Engineer: The site on this YbgC/FadM family acyl-CoA thioesterase from Pseudomonadota mixes greasy side chains, both kinds of charge and exposed backbone. How does a nanobody satisfy them all?

Target: MPIRVYYEDTDLSGVVYHANYLRFMERARTEFFRLAGVTKMADLESEEPTAWAIREVRASYLKPARVDDTLTVKTTLVAISGARIEAVQKIYAGDNLLMEGWIQACIITLKGQPRRLPQSLRDLLTPFLVETDT

Starting nanobody: QVQLVESGGGSVQAGGSLRLSCAASGSTFSILSMGWYRQAPGKQRELVAAITRDGREFYADFVKGRFTISRDNAKNTVYLQMNSLKPEDTAVYYCKANLEDPSDDGEVRVYWGQGTQVTVSS

Predicted complex (target, then binder):
């Protein structure tokens, strides 16, 4: 997923403020879900409304990005369990790895209670799982 | 656990066709999906096509209608019909199966075949 860096993404140092990489990752995850056929990011119309939540993020900031850089966010699904997914997300400028992240996501009710992933959602995401056991 | 055996790879000229097969054996009852990935030298492994147990098909954008995935659930075998092959399709093609672990947390396991070489010459 391509992203162009604008002035608003940078701080006084002239490089992308570290928290904005998390926003780039979120946009990339949304596009990944759409590619997989996930049509809604939240189920707000059912009798028990739910939404995605990020449970954990790990991030390594390796090289800076600057205004007018064109970035590529690559999203790799690496685990699916009954309640969680895990993804690795890497941000490149050309061939240069700038940032490397890992996220764990789950589904919660609007009251914040965790729920298991619906089987239909697991079925949509399973073809994209690339975790190797060999 | 499952074993995956690919066949049907080989060399063809641009515009040619190949049909890949992948047969799963072992504990095949819990297979959720099967599919094909490919890896060219110096590149990362990428999804080509996949099919779920309920028959939903997924294709990468670069396929552009040239490849067709199908399956025989009774034989736990998935096929990739590859038409209008281009030199950029040259790669090792890996069969993948996703299985639900019958243990307590619903973890999805990934199994890979050994790969089959596809070479498309101009």
């Amino acid at each position: 997923m391509p992203i162009r860096v604008y002035y608003e993404d940078t701080d006084l140092s002239g490089v992308v403020y570290h928290a904005n990489y998390l926003r780039f990752m979120e946009r990339a995850r949304t596009e990944f879900f759409r590619l997989a056929g996930v049509t809604k990011m939240a189920d707000l119309e059912s009798e028990e409304p739910t939404a995605w939540a990020i449970r954990e993020v790990r991030a390594s900031y390796l090289k800076p990005a600057r205004v007018d850089d064109t970035l590529t966010v690559k999203t790799t699904l690496v685990a699916i369990s009954g309640a969680r997914i895990e993804a690795v997300q890497k941000i490149y400028a050309g061939d240069n790895l700038l940032m490397e992240g890992w996220i764990q996501a789950c589904i919660i009710t609007l009251k914040g209670q965790p729920r298991r992933l619906p089987q239909s959602l697991r079925d949509l995401l399973t073809p994209f799982l690339v975790e190797t056991d060999t | 656990q499952v074993q995956l055996v690919e066949s049907g790879g080989g060399s063809v000229q641009a515009g040619g066709s190949l049909r890949l097969s992948c047969a799963a054996s072992g504990s095949t009852f819990s297979i959720l999906s099967m599919g094909w990935y490919r890896q060219a030298p110096g590149k990362q492994r990428e999804l080509v096509a996949a099919i779920t147990r309920d028959g939903r098909e997924f294709y990468a954008d670069f396929v552009k209608g040239r490849f067709t995935i199908s399956r025989d659930n009774a034989k736990n075998t998935v096929y990739l019909q590859m038409n209008s092959l281009k030199p950029e399709d040259t790669a090792v093609y890996y069969c993948k199966a996703n299985l639900e672990d019958p243990s307590d947390d619903g973890e999805v396991r990934v199994y890979w075949g050994q790969g089959t070489q596809v070479t498309v010459s101009s």

Analyst: Every structure and effect here is computed, with no experimental confirmation. Numbering is sequential along each chain. Substituted residues are always the nanobody's, and the partners they touch are the target's. Each candidate is compared with the parent, the best design so far.

Engineer: In CDR2, Thr52 grazes Asp123 and Pro127, and Phe58 rests on Pro127 and Phe128. In CDR3, Asn98 meets Thr126. Would Thr52Val, Phe58Tyr and Asn98Asp leave binding unaffected?

Analyst: No, predicted binding rises, and this becomes the parent. Val52 settles against Asp123 and Pro127, Tyr58 keeps Phe128, and Asp98 keeps Thr126. The nanobody's Asp105 also gains a salt bridge to target Arg116. That bridge or the closer packing may help, but no single substitution can be credited.

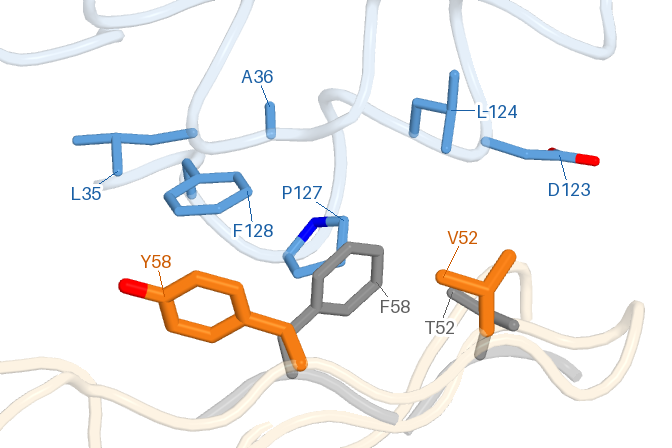
Phe58Tyr and Thr52Val near target Asp123, Pro127 and Phe128, with old side chains gray, new ones orange and target residues blue. Dashes in these pictures mark polar contacts in a single prediction; the text goes by what most predictions agree on, which may be fewer bonds.

Engineer: CDR1's Leu32 lies on Thr126, and Ser33 brushes Thr126 and Pro127. Glu100 pairs with Arg122, while Val108 bonds backbone to backbone with Ile80 and contacts Ile80 and Leu129. How would Leu32Ile, Ser33Ile, Glu100Tyr and Val108Ile change engagement?

Analyst: They weaken predicted engagement sharply, leaving no reliable pose. Losing a charge pair while adding bulk could be responsible.

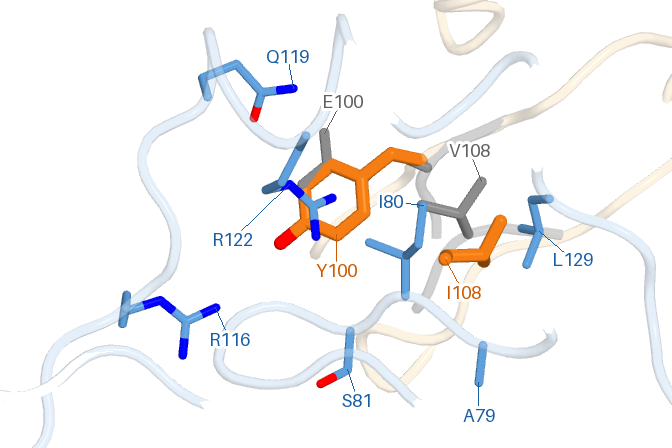
Val108Ile and Glu100Tyr overlaid on the parent's pose, near target Ile80, Arg122 and Leu129.

Engineer: Arg53 skims Gln119 and Asp123. Asp105 has its Arg116 bridge and a backbone bond to Gly82. With Arg53Lys and Asp105Ala, is binding kept, gained or lost?

Analyst: A large loss is predicted. Lys53 finds no steady partner. Ala105 keeps the backbone bond but cannot pair with Arg116, probably the costlier change.

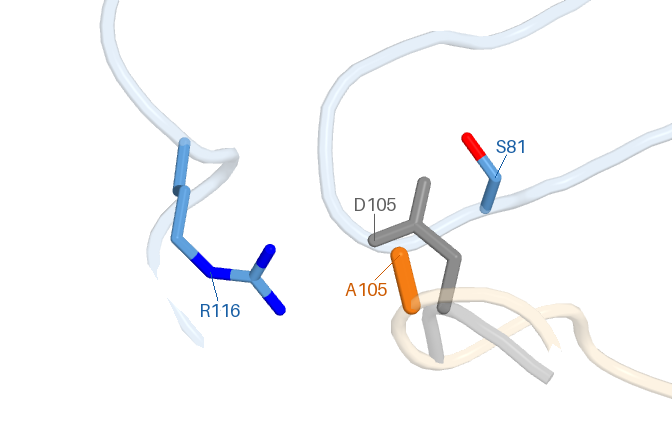
Asp105Ala beside target Ser81 and Arg116.

Engineer: Val52 covers Asp123 and Pro127, and Tyr58 covers Phe128. Is it true that Val52Ser and Tyr58Ala make no difference?

Analyst: No, modelled binding drops. Neither smaller residue holds a contact, which suggests that this helical patch needs side chains large enough to cover it.

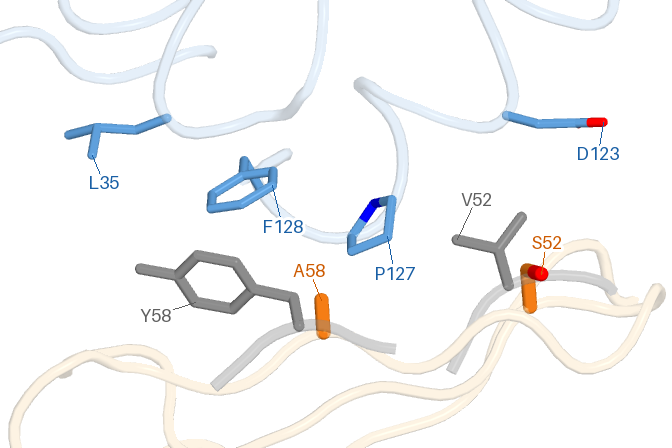
Tyr58Ala and Val52Ser near target Asp123, Pro127 and Phe128.

Engineer: Besides that pair, take Glu107, which brushes Ile80, Ser81 and Gly82, and Val108, on Ile80 and Leu129. What do Val52Asn, Tyr58Pro, Glu107Ile and Val108Thr do to engagement?

Analyst: Computed engagement falls steeply, and no convincing complex forms. Proline may distort the strand carrying position 58, and two greasy contacts turn polar.

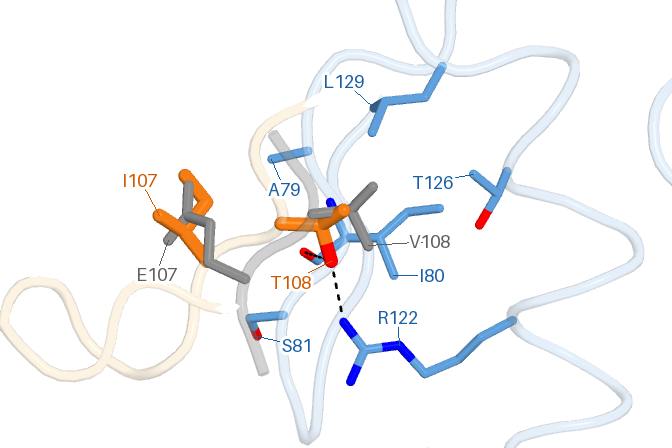
Val108Thr and Glu107Ile near target Ile80, Ser81 and Leu129.

Engineer: Val108 and Val110 both lean on Leu129, with Val108 also holding Ile80. Do Val108Arg and Val110Arg keep, gain or lose binding?

Analyst: They are expected to lose a great deal, and the pose becomes uncertain. Long, charged side chains presumably fit poorly against these hydrocarbon surfaces.

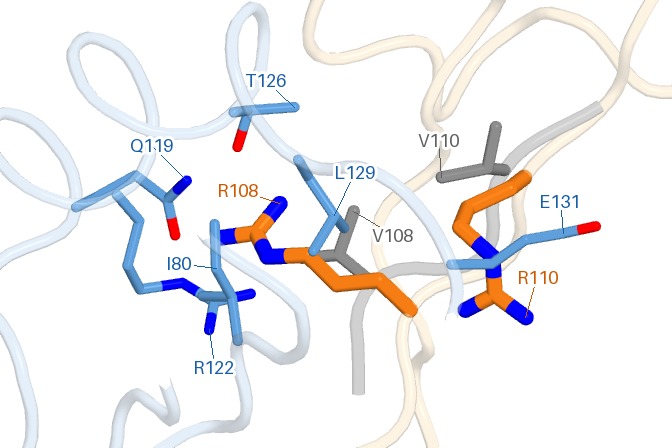
Val108Arg and Val110Arg overlaid on the parent's pose, near target Ile80, Leu129 and Glu131.

Engineer: Tyr58 sits on Phe128, and Asp105 holds Gly82 and Arg116. Is binding indifferent to Tyr58Gln and Asp105Glu?

Analyst: No, predicted binding drops sharply. Gln58 reaches Pro127 and Phe128, but without an aromatic ring. Glu105 keeps the Gly82 bond yet misses Arg116 despite its charge, so side-chain length seems to matter.

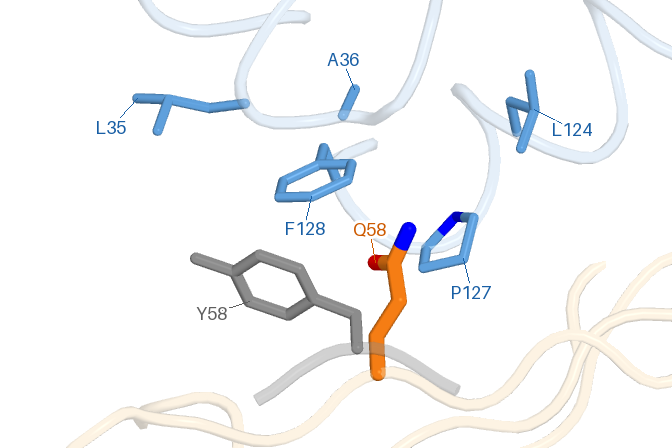
Tyr58Gln near target Leu35, Pro127 and Phe128.

Engineer: Return to Arg53, lightly touching Gln119 and Asp123, and Asp105, on Gly82 and Arg116. How would Arg53Ser and Asp105Tyr affect engagement?

Analyst: They weaken it in the prediction. Ser53 has no lasting contact, and Tyr105 only grazes Gly82 and Arg116. A ring apparently cannot replace the salt bridge and backbone bond.

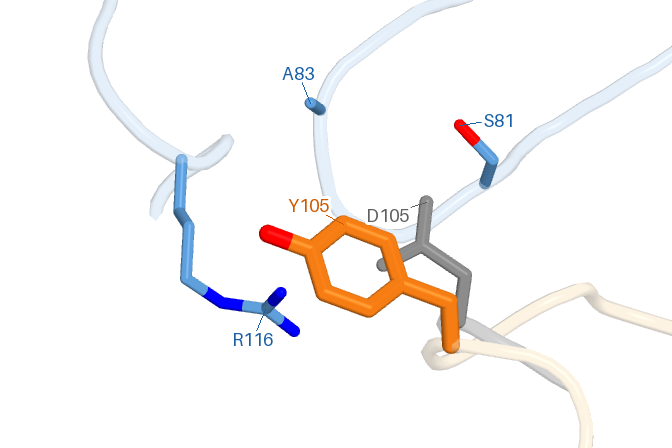
Asp105Tyr near target Ser81, Ala83 and Arg116.

Engineer: Take those same positions plus Glu100, the partner of Arg122. Do Arg53His, Glu100Met and Asp105Ser keep, gain or lose binding?

Analyst: A loss is predicted. His53 gains a hydrogen bond to Asp123 and Ser105 retains Gly82, but both salt bridges disappear, and the nanobody's Val52 slips off Pro127. One new bond probably cannot repay that.

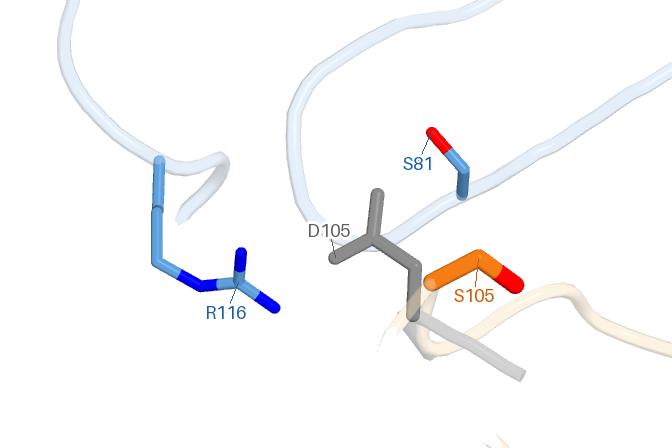
Asp105Ser beside target Ser81 and Arg116.

Engineer: Gly106 bonds through its backbone to Arg122, and Val110 touches Leu129. Would Gly106Tyr and Val110Ile leave binding as it is?

Analyst: No, computed binding rises, giving a new parent. Tyr106 preserves the backbone bond. Ile110 spans Leu129, Val130 and Glu131, and the nanobody's framework Trp112 gains a hydrogen bond to Glu131. Fuller coverage of that target loop is a plausible cause.

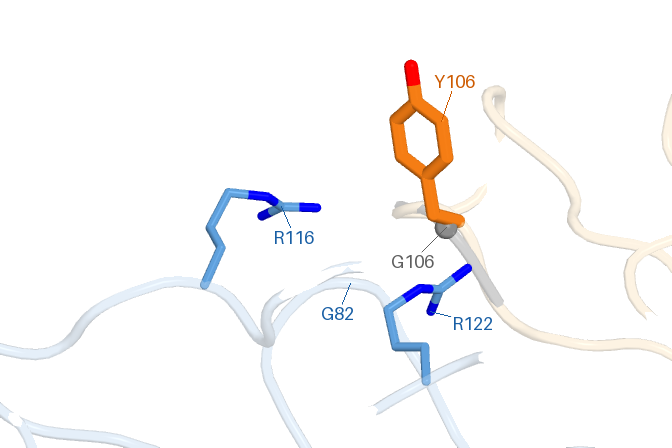
Gly106Tyr near target Gly82, Arg116 and Arg122.

Engineer: Ser30 has no steady partner, Glu107 skims Ile80 and Ser81, and Ile110 covers Leu129 through Glu131. How do Ser30Thr, Glu107Tyr and Ile110Val alter engagement?

Analyst: Modelled engagement weakens. Thr30 stays uninvolved and Tyr107 meets Ala79, while Val110 gives up Val130. That hints that isoleucine's extra carbon matters, though it is not isolated here.

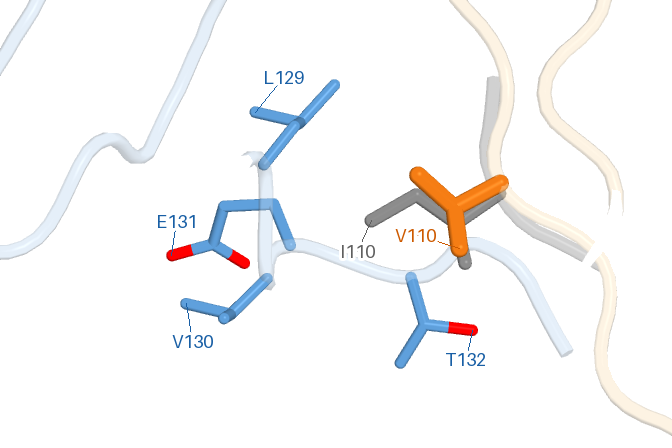
Ile110Val beside target Leu129, Val130 and Glu131.

Engineer: Val52 rests on Asp123 and Pro127, and Tyr58 on Phe128. Do the reversions Val52Thr and Tyr58Phe keep, gain or lose binding?

Analyst: They are expected to keep it, and the parent stays. Thr52 touches its partners more lightly, while Phe58 contacts Leu35 and Phe128. A branched residue with an aromatic ring seems sufficient, so the first candidate's gain may owe more to Asn98Asp.

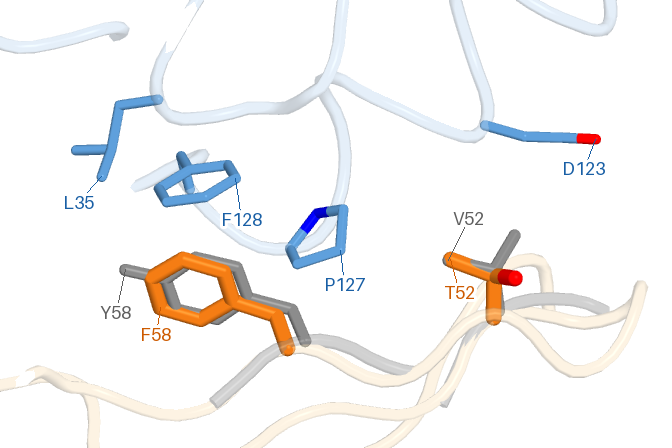
Tyr58Phe and Val52Thr near target Leu35, Pro127 and Phe128.

Engineer: Val52 lies on Asp123 and Pro127, and Asp54 sits near the like-charged Asp123. Lys96 bonds to the backbone of Thr126, Pro127 and Leu129, and Tyr106's backbone to Arg122. Is binding unaffected by Val52Ala, Asp54Thr, Lys96Pro and Tyr106Lys?

Analyst: No, predicted binding collapses, with no trustworthy pose. Proline cannot donate lysine's hydrogen bonds, which may outweigh any relief of repulsion at position 54.

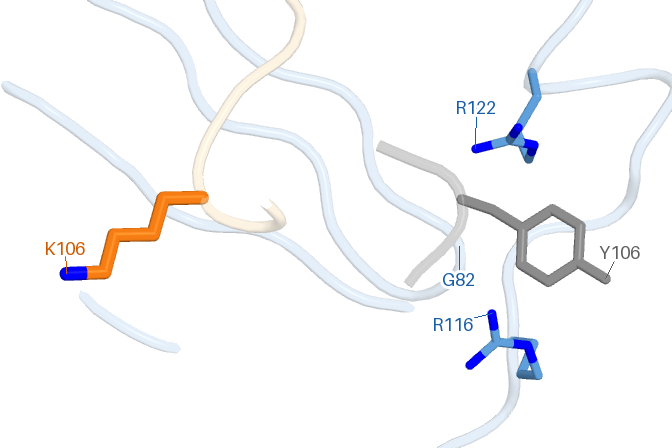
Tyr106Lys overlaid on the parent's pose, near target Gly82, Arg116 and Arg122.

Engineer: With Val52 and Tyr58 on the helical patch and Glu107 brushing Ile80 and Ser81, how would Val52Thr, Tyr58Phe and Glu107Tyr change engagement?

Analyst: They leave computed engagement about unchanged, so the parent stays. Thr52 loosens, Phe58 meets Ala36, Pro127 and Phe128, and Tyr107 lies on Ser81. The nanobody's Leu47 leaves Pro127. Since the reversions alone are neutral, Glu107Tyr looks neutral here too.

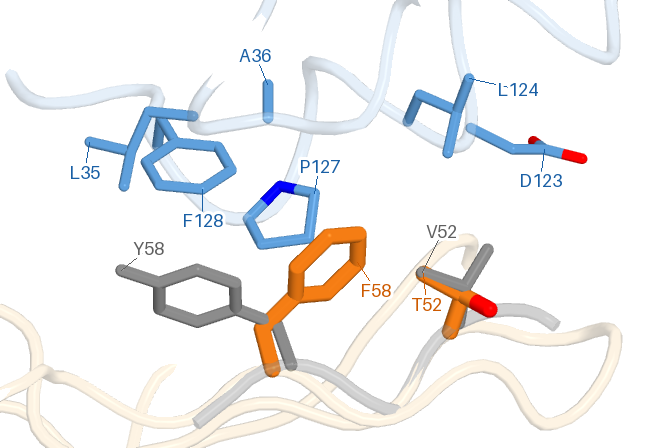
Tyr58Phe and Val52Thr near target Ala36, Pro127 and Phe128.

Engineer: Val52 contacts Asp123 and Pro127, Asp98 contacts Thr126, and Tyr106 bonds to Arg122. With Val52Gly, Asp98Glu and Tyr106Lys, is binding kept, gained or lost?

Analyst: A heavy loss is predicted, without a dependable pose. Glycine removes packing, glutamate may crowd Thr126, and lysine puts positive charge near target arginines. Any of these could contribute.

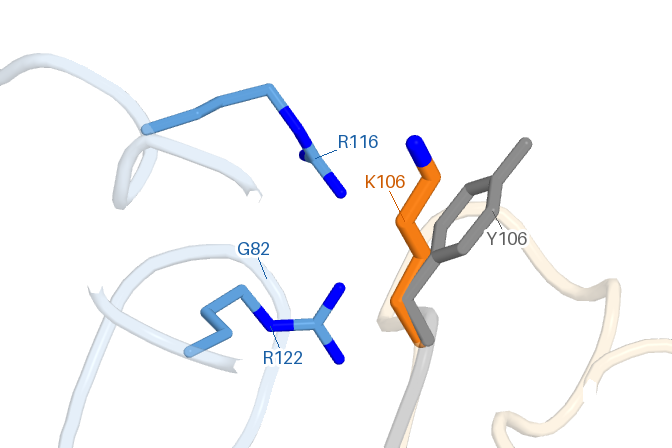
Tyr106Lys near target Gly82, Arg116 and Arg122.

Engineer: Arg56 touches Leu124, Asp98 touches Thr126, Glu107 grazes Ile80 and Ser81, and Arg109 has no steady partner. Would Arg56Thr, Asp98Ala, Glu107Tyr and Arg109Tyr leave binding unaffected?

Analyst: No, modelled binding rises, and this becomes the parent. Thr56 and Ala98 keep their predecessors' partners, Tyr107 lies on Ala79, and Tyr109 makes no steady contact. Elsewhere on the nanobody, Ser33 bonds to Thr126 and meets Pro127, Arg53 settles on Gln119, and Asp54 no longer crowds Asp123. Smaller side chains may let the helix sit closer, but the credit cannot be divided.

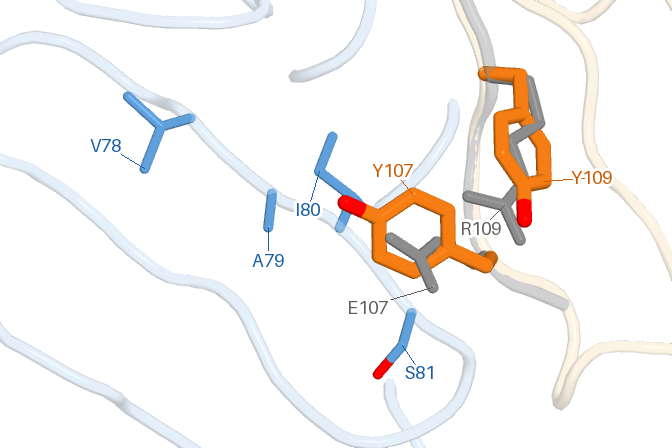
Glu107Tyr and Arg109Tyr beside target Val78, Ala79, Ile80 and Ser81.

Engineer: Val52 now covers Asp123, Leu124 and Pro127, and Tyr58 covers Leu35 and Phe128. Lys96 retains its backbone partners. How would Val52Lys, Tyr58Val and Lys96Leu change engagement?

Analyst: They weaken predicted engagement severely, and no credible pose remains. Likely reasons are a charge on a largely greasy patch, a missing ring, and a leucine side chain unable to hydrogen-bond.

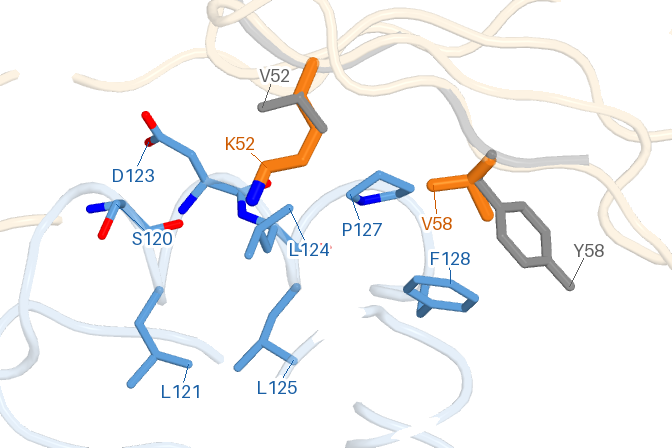
Val52Lys and Tyr58Val overlaid on the parent's pose, near target Leu124, Pro127 and Phe128.

Engineer: Take Val52 and Tyr58 on that patch, Ala98 on Thr126, and Tyr106 bonded to Arg122. Do Val52Ser, Tyr58Phe, Ala98His and Tyr106Leu keep, gain or lose binding?

Analyst: They are expected to lose much of it, with the pose unresolved. Phe58 is tolerated in earlier candidates, so suspicion falls on lost packing at 52, crowding at 98 or the change at 106.

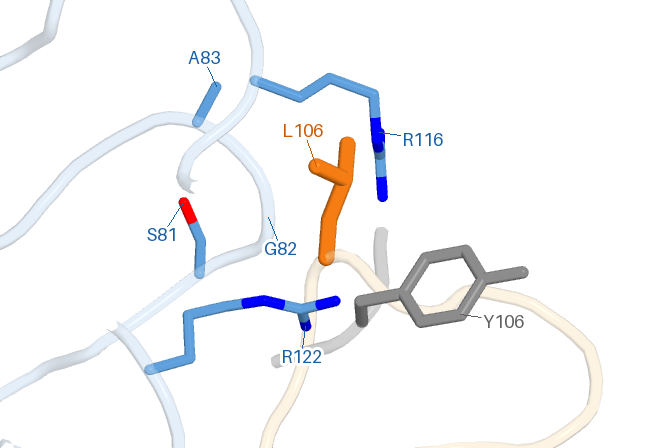
Tyr106Leu near target Gly82, Arg116 and Arg122.

Engineer: Which design comes out best, and what does this target want?

Analyst: The best carries Thr52Val, Arg56Thr, Phe58Tyr, Asn98Ala, Gly106Tyr, Glu107Tyr, Arg109Tyr and Val110Ile. Its interface is confidently modelled, and its predicted binding is far better than the start's.

Final nanobody: QVQLVESGGGSVQAGGSLRLSCAASGSTFSILSMGWYRQAPGKQRELVAAIVRDGTEYYADFVKGRFTISRDNAKNTVYLQMNSLKPEDTAVYYCKAALEDPSDDYYVYIYWGQGTQVTVSS

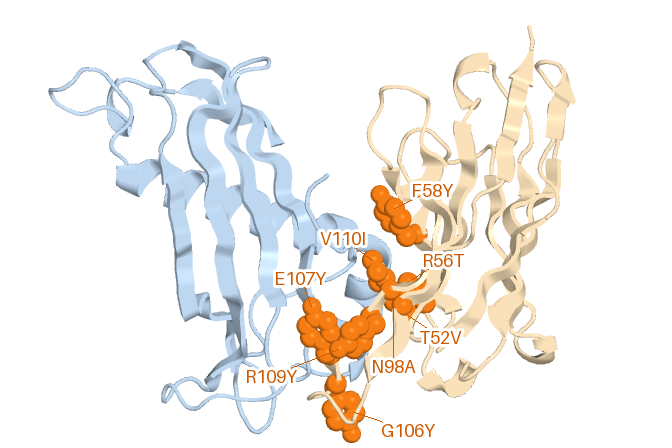
The whole final complex, with the target pale blue, the nanobody pale orange and side chains that differ from the start as orange spheres.

Analyst: The predictions favor covering target Pro127 and Phe128 with valine or threonine at nanobody position 52 and an aromatic ring at 58. Position 98 appears to suit a compact residue against Thr126. Val108 and Ile110 supply hydrophobic contact along Ile80 and the Leu129 loop.

Around that packing, they favor keeping the nanobody's polar anchors: Lys96 on the target backbone, Glu100 on Arg122, Asp105 on Arg116, and CDR3's backbone bonds to Ile80 and Gly82.

They disfavor replacing Asp105, even with glutamate, shrinking 52, removing the ring at 58, losing Lys96, or adding positive charge at 106, 108 and 110. Because the substitutions come in groups, these preferences remain inferences.